The target was a DUF4304 domain-containing protein from Variovorax, or possibly one domain of it.

Target sequence: MSKSPSQQMSAALKAVLVPVLNESGFDGRFPRYRRDRAEVLHFISMQYDKAGTSFFLEAAWQPPGDKMTSWGELVPQRDLLLEHAPLENRARLQQVGGLSSQPSDWFSYAGRGDDAAGYRAVAATVAGLLPQVEAWLARGEVGPNLSPYGAMP

Starting binder sequence: MQIKLTEEEKEKIAKEYEKKIGKKPDDVVVFDDYDDMTEYVNKELLGKDNYFMYVKEGGKYYLLIFFIQ

A model of the two together, with the target as the first chain:
């Protein structure tokens, strides 16, 4: 039984990208990773389109400590997720950055069939862009492959 | 708080932003408060078949929503 393209893409990300994330201090289970620092919590997650032909990597940061949500729920620090980060601290890493974020802007693995090296090449492209993710997490810098959620007029 | 919009008002705003970003939003929700917008995103949008962005303009937050086909 052959693996789906999305399963093959995930296997390539686990083989190529995840070791680089682990070396940088991220820990977790595919597709979600977290790195705790004294002054900031970092989060990385990968999200596929529903058609199973593309994905993006989301990166976010938020302050450490328990979070009181606007509706009154206390979330302990250990339970914080990427989605608890303010939208202004969240950005998507994509093949084409900018204001737009749609499947045609994301990393495509369409049409690769069972070509394992092809999926690994896509994963390597993402890994090569990780310096932009680090700049985003460290300083809020918006590199050319980033798509933040907020835009000024 | 979420600012109530008619479907006609949503369509007008969607067309204005289509000119700016190259794609017409499938839905527009407007807030005068950042935290209320964030709550809406967390409650209604995350983990679903959509993507979104927002624009702050004129003291308001325009949440632009695009459904995945």
């Amino acid at each position: 039984m052959s693996k789906s393209p999305s399963q093959q893409m995930s296997a390539a990300l686990k083989a190529v990208l995840v070791p680089v994330l682990n070396e940088s201090g991220f820990d977790g289970r595919f597709p979600r990773y977290r790195r705790d620092r004294a002054e900031v919590l970092h989060f990385i997650s990968m999200q596929y389109d529903k058609a199973g032909t593309s994905f993006f990597l989301e990166a976010a940061w938020q302050p450490p400590g328990d979070k009181m949500t606007s509706w009154g729920e206390l979330v302990p620090q250990r339970d914080l997720l990427l989605e608890h980060a303010p939208l202004e601290n969240r950005a998507r890493l994509q093949q084409v950055g900018g204001l737009s974020s749609q499947p045609s802007d994301w990393f495509s693995y369409a049409g690769r069939g069972d070509d394992a090296a092809g999926y690994r090449a896509v994963a390597a492209t993402v890994a090569g862009l990780l310096p932009q993710v680090e700049a985003w997490l460290a300083r809020g810098e918006v590199g050319p492959n980033l798509s933040p959620y907020g835009a000024m007029p | 708080m979420q600012i109530k919009l008619t479907e006609e008002e949503k369509e007008k705003i969607a067309k204005e932003y289509e000119k700016k970003i190259g794609k017409k939003p499938d839905d527009v929700v407007v807030f005068d408060d950042y935290d209320d917008m964030t709550e809406y995103v967390n409650k209604e949008l995350l983990g679903k078949d959509n993507y979104f962005m927002y624009v702050k303009e004129g003291g308001k937050y325009y949440l632009l929503i695009f459904f995945i086909q």

All structures and binding effects described here were predicted rather than measured, and they may be mistaken.

## Variant 1

Binder Val55, in the second strand, was mutated to Asp. The starting design, which served as parent, could not be placed reliably on the target, so the valine had no known partners. With this mutation applied, predicted binding was roughly maintained. The placement remained uncertain, and the parent was kept.

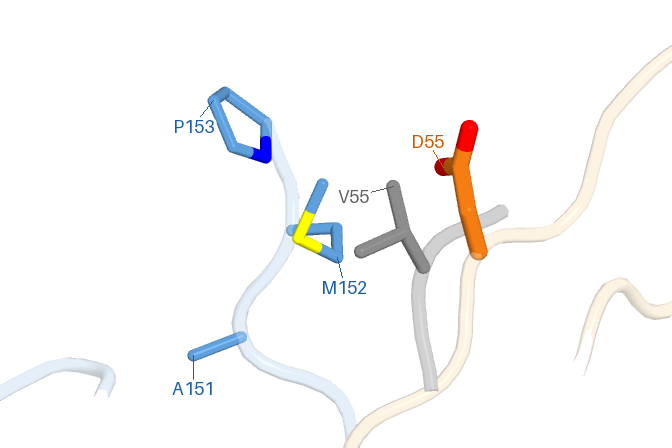
Val55 to Asp near target Ala151, Met152 and Pro153, with the old side chain gray, the new one orange and target residues blue. Here and below, any dashes link polar atoms that lie close in one sampled model; the description keeps to bonds found in a majority of the models.

## Variant 2

Binder Val41, in the second helix and likewise without defined contacts, was mutated to Met. When this was modeled, the complex was destabilized. No dependable structure emerged to explain why, and valine stayed.

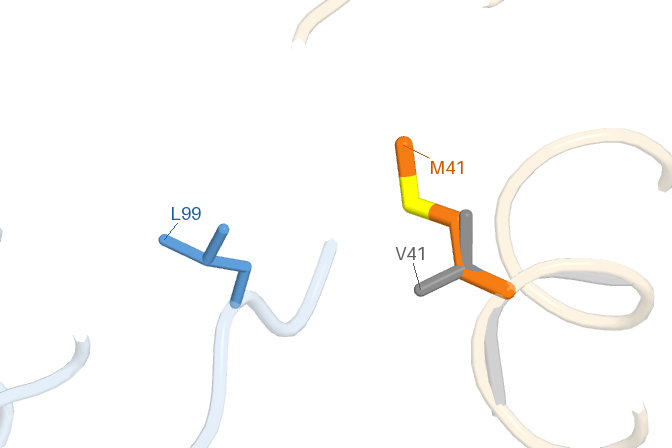
Val41 to Met near target Leu99, with the old binder superimposed on the new pose.

## Variant 3

Binder Leu46, a loop residue with no assignable partners, was mutated to Lys. The variant's predicted affinity was lower than the parent's. Its position was too uncertain to link the loss to the added charge, and the mutation was dropped.

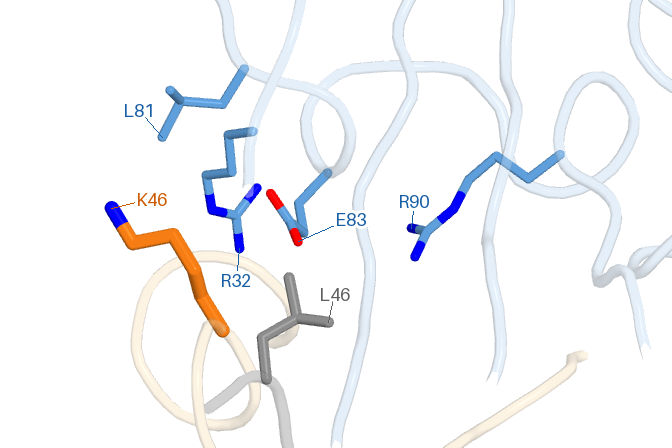
Leu46 to Lys near target Arg32, Leu81, Glu83 and Arg90.

## Variant 4

Binder Glu39, in the second helix, was mutated to Ala; its contacts were also unknown. For predicted binding, removing the acidic group was about neutral. The binding mode was still unresolved, and the parent was retained.

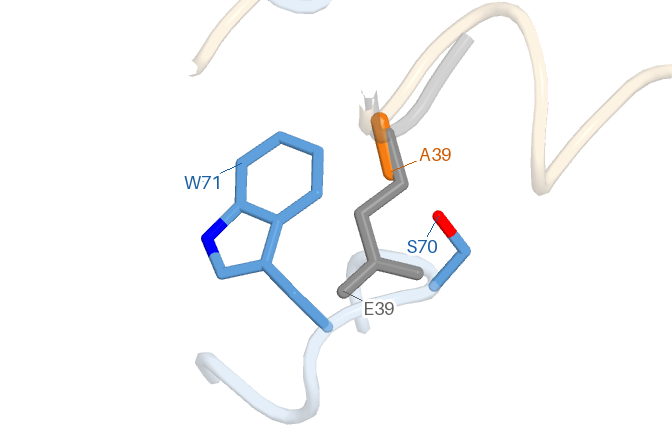
Glu39 to Ala near target Ser70 and Trp71.

## Variant 5

The same binder residue, Glu39, was mutated to Met. The modeled hold on the target was essentially unchanged. A long nonpolar side chain settled the placement no better than alanine had, and glutamate remained.

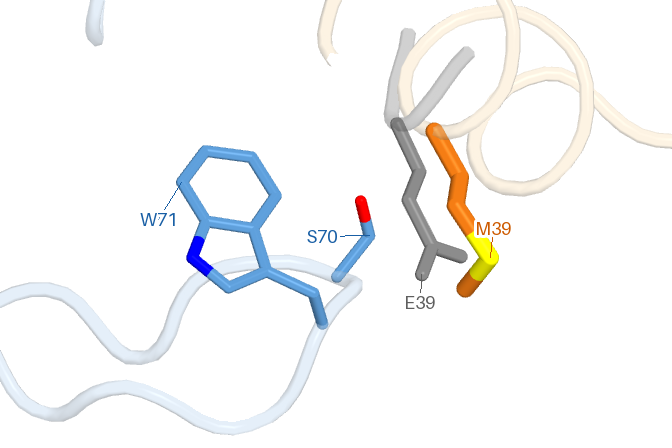
Glu39 to Met near target Ser70 and Trp71.

## Variant 6

Binder Met53, in the second strand and without established contacts, was mutated to Phe. With this mutation applied, predicted binding was enhanced. The binder now adopted a well-defined position, with Phe53 resting against target Leu99, Tyr149 and Ala151. A rigid aromatic ring probably fitted this hydrophobic patch better than flexible methionine. This variant became the parent.

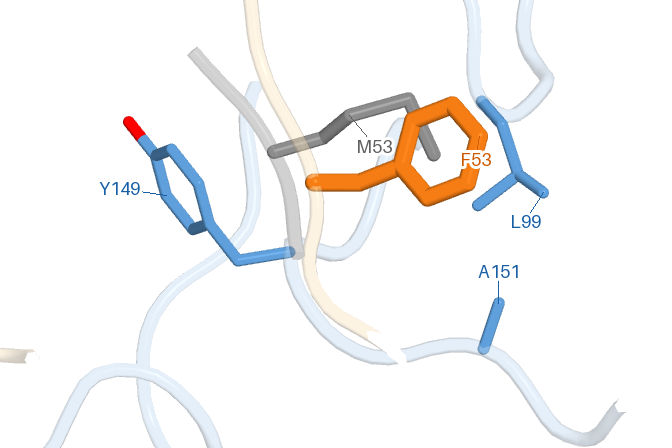
Met53 to Phe with target Leu99, Tyr149 and Ala151.

## Variant 7

Two mutations were made in the binder's second strand, Tyr51 to Leu and Glu57 to Pro. The tyrosine had lain along target Ser100, Ser101 and Gln102, while the glutamate only grazed target Pro153. When the pair was modeled, the complex was destabilized. The binder could no longer be placed reliably. Loss of the ring or disruption of the strand by proline could have been responsible, and neither mutation was kept.

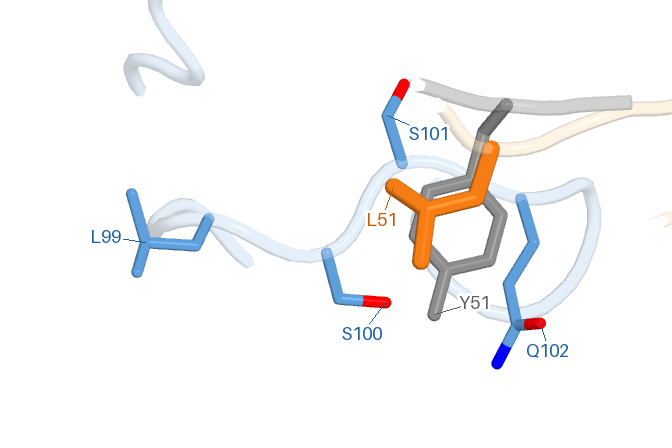
Tyr51 to Leu with target Leu99, Ser100, Ser101 and Gln102.

## Variant 8

Binder Phe52, a second-strand residue packed against target Tyr149, was mutated to Arg. Predicted affinity was far lower than the parent's. The defined binding mode disappeared, suggesting that a flexible, charged side chain could not replace the contact between two aromatic residues. Phenylalanine was retained.

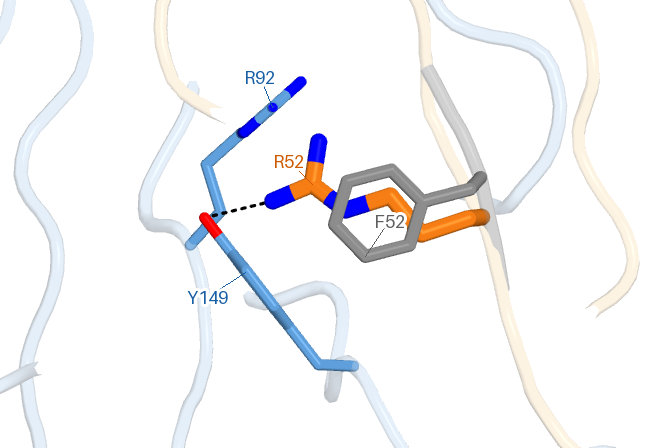
Phe52 to Arg with target Arg92 and Tyr149.

## Variant 9

Binder Asn42 to His, in the second helix, was combined with Gly47 to Glu, in the following loop. The asparagine had hydrogen-bonded to target Arg90 and the backbone of target Glu83; the glycine had no persistent partner. For predicted binding, the combination was detrimental. The placement again became uncertain. Histidine may have failed to reproduce those bonds, or the loop may have needed glycine's flexibility. Both mutations were discarded.

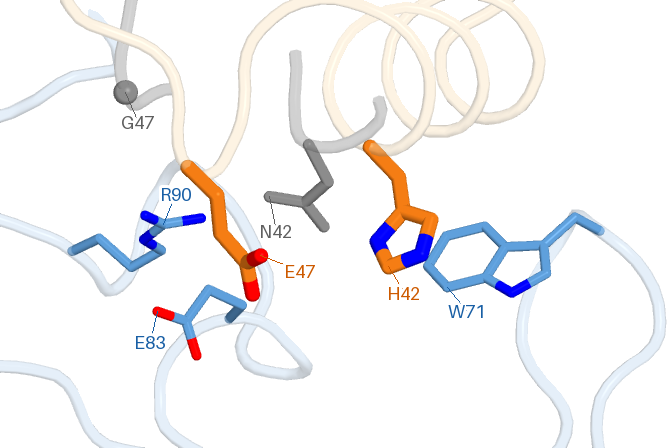
Asn42 to His and Gly47 to Glu with target Trp71, Glu83 and Arg90.

## Variant 10

Binder Tyr34, in the second helix, was mutated to Ser. The tyrosine had packed against target Pro86, Leu87 and Glu88 and hydrogen-bonded to the backbone of the last two. The modeled hold on the target tightened greatly.

Ser34 made a hydrogen bond to target Glu88, and other contacts shifted. Binder Thr38 now met target Pro86 and bonded to the backbone of target Leu87, binder Tyr54 packed against target Glu88, and binder Ile68 left target Pro103. Despite its own contacts, the bulky tyrosine had probably kept its neighbors from seating closely. This variant became the parent.

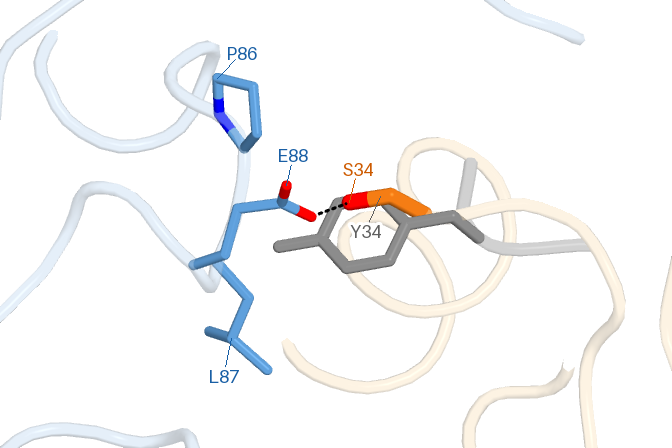
Tyr34 to Ser with target Pro86, Leu87 and Glu88.

## Variant 11

Binder Glu39 to Asp and Lys43 to Arg were introduced together in the second helix. The glutamate had touched target Ser70 and Trp71, hydrogen-bonding to the serine's side chain and backbone; the lysine had no consistent contact. With both applied, predicted binding was about the same. Asp39 retained a bond to target Ser70 and packing on target Trp71, while Arg43 found no steady partner. These charge-preserving mutations apparently altered little, and the parent stood.

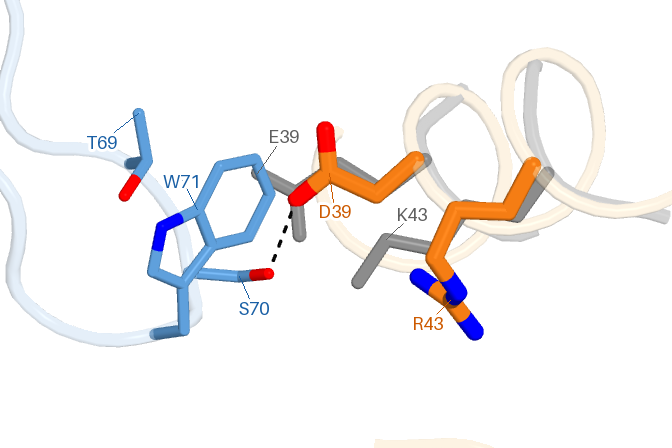
Glu39 to Asp and Lys43 to Arg with target Thr69, Ser70 and Trp71.

## Variant 12

Two binder loop mutations were paired, Asp33 to Asn and Leu46 to Glu. The aspartate had no lasting target contact, and the leucine only brushed target Arg90. When they were modeled, the complex was stabilized.

Glu46 formed a salt bridge with target Arg90, binder Asp49 gained another with target Lys50, and Asn33 stayed clear of the target. Charge complementarity was a plausible reason, consistent with the earlier predicted loss from lysine at position 46, although neither mutation was tested alone. Both were carried into the new parent.

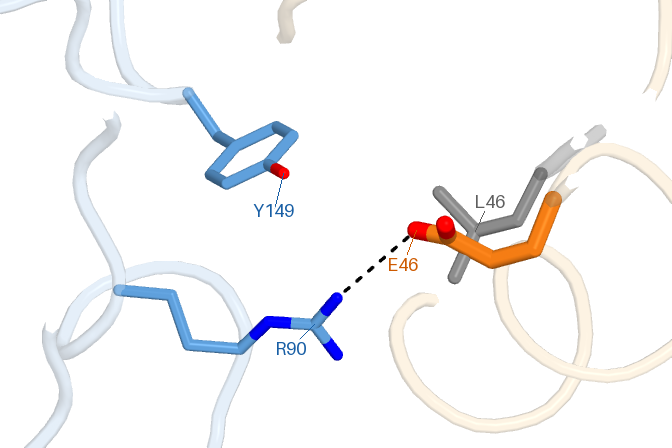
Leu46 to Glu with target Arg90 and Tyr149.

## Variant 13

Binder Tyr51 to Arg was combined with Phe52 to Tyr. These strand residues had packed against target Ser100 to Gln102 and target Tyr149, respectively. Predicted affinity was lower than the parent's.

Tyr52 still met target Tyr149, but Arg51 reached only target Gln102, through packing and a hydrogen bond. Binder Glu46 lost its salt bridge, and binder Ile68 lost contact with target Gln102. Narrower coverage of the target loop may have mattered, though the added hydroxyl at position 52 could also have contributed. The parent was kept.

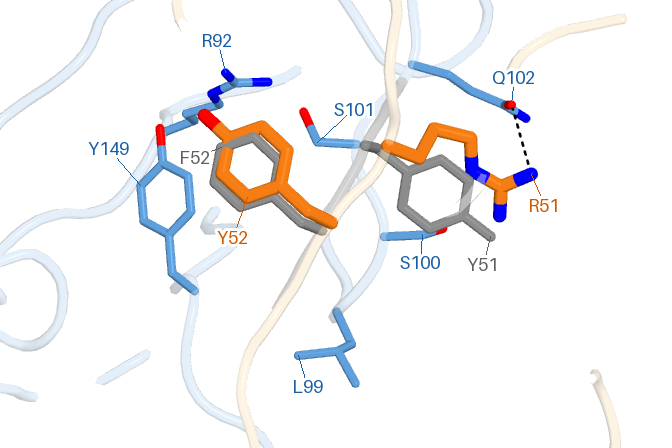
Tyr51 to Arg and Phe52 to Tyr with target Arg92, Leu99 to Gln102, and Tyr149.

## Variant 14

Binder Tyr51 to Asn was paired with Phe53 to Glu. The tyrosine had covered target Ser100 to Gln102, and the phenylalanine target Leu99, Tyr149 and Ala151. For predicted binding, the pair was strongly detrimental.

Asn51 made only a hydrogen bond to the backbone of target Ser101, and Glu53 touched only target Ala151. Binder Phe52 gained contact with target Leu87, while binder Ile68 left target Gln102. Removing two rings and placing a charge on a hydrophobic patch probably explained the loss, in unknown proportions. Neither mutation was retained.

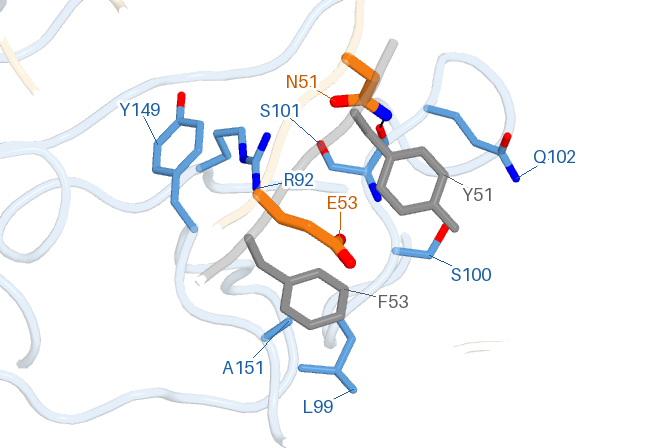
Tyr51 to Asn and Phe53 to Glu with target Arg92, Leu99 to Gln102, Tyr149 and Ala151.

## Variant 15

Binder Glu39, which in this parent hydrogen-bonded to target Ser70 and packed on target Trp71, was mutated to Asp alone. The modeled hold on the target hardly changed. Aspartate kept both contacts and added a bond to the serine's backbone, suggesting that either acid suited the site. Glutamate stayed.

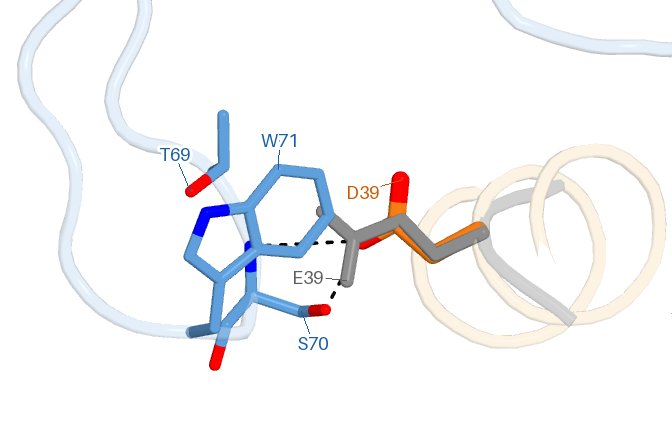
Glu39 to Asp with target Thr69, Ser70 and Trp71.

## Variant 16

Binder Lys43, which in this parent rested against target Trp71, was mutated to Arg alone. With this mutation applied, predicted binding was approximately maintained. Arginine made no stable target contact, so the lysine's packing probably contributed little. The parent was kept.

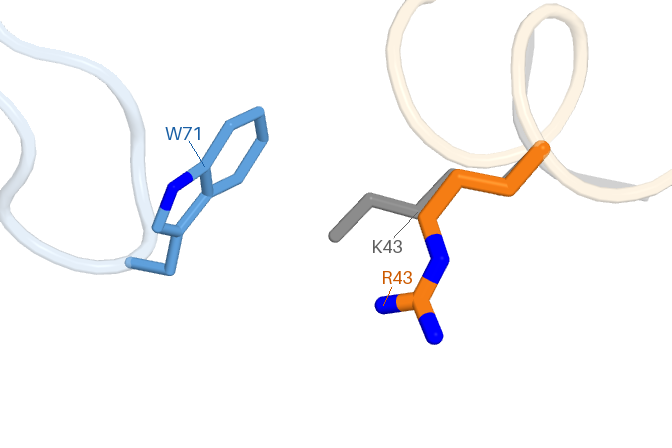
Lys43 to Arg with target Trp71.

## What the predictions favored

The best design overall was variant 12, which carried Asp33 to Asn, Tyr34 to Ser, Leu46 to Glu and Met53 to Phe. It had a confidently modeled interface and far better predicted binding than the starting design.

Final binder sequence: MQIKLTEEEKEKIAKEYEKKIGKKPDDVVVFDNSDDMTEYVNKELEGKDNYFFYVKEGGKYYLLIFFIQ

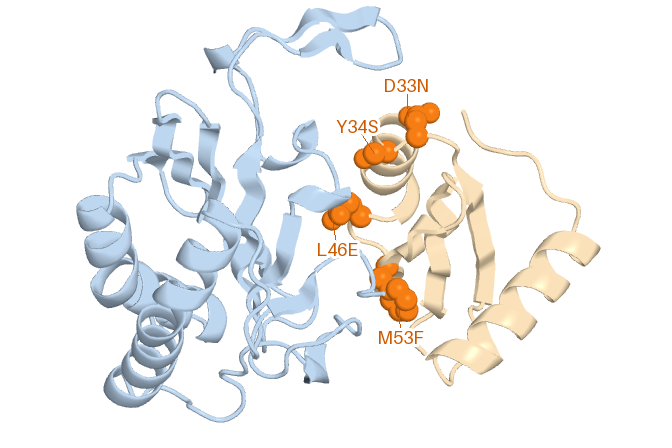
The final complex, with the target pale blue, the binder pale orange and the side chains differing from the start as orange spheres.

The predictions favored a run of aromatic residues on the binder's second strand. Phe52 met target Tyr149, and Phe53 covered target Leu99, Tyr149 and Ala151; each was supported by a single mutation. Tyr51 lay along target Ser100 to Gln102, and every variant replacing it fared worse, though always with a second mutation present. Tyr54, never varied, packed on target Glu88, Tyr149 and Gly150 and made backbone hydrogen bonds with target Tyr149 and Ala151.

On the binder's second helix, the models preferred a small polar residue at position 34, with Met37, Thr38 and Val41 seated against target Pro86 or Leu87, and Asn42 bonded to target Glu83 and Arg90. In the adjoining binder loop, acidic residues at positions 46 and 49 complemented target Arg90 and Lys50. Binder positions 39 and 43, beside target Trp71, tolerated conservative changes without gain. The predictions argued against a bulky ring at binder position 34, a positive charge at 46, and charged or small polar replacements for the aromatic residues at 51 to 53.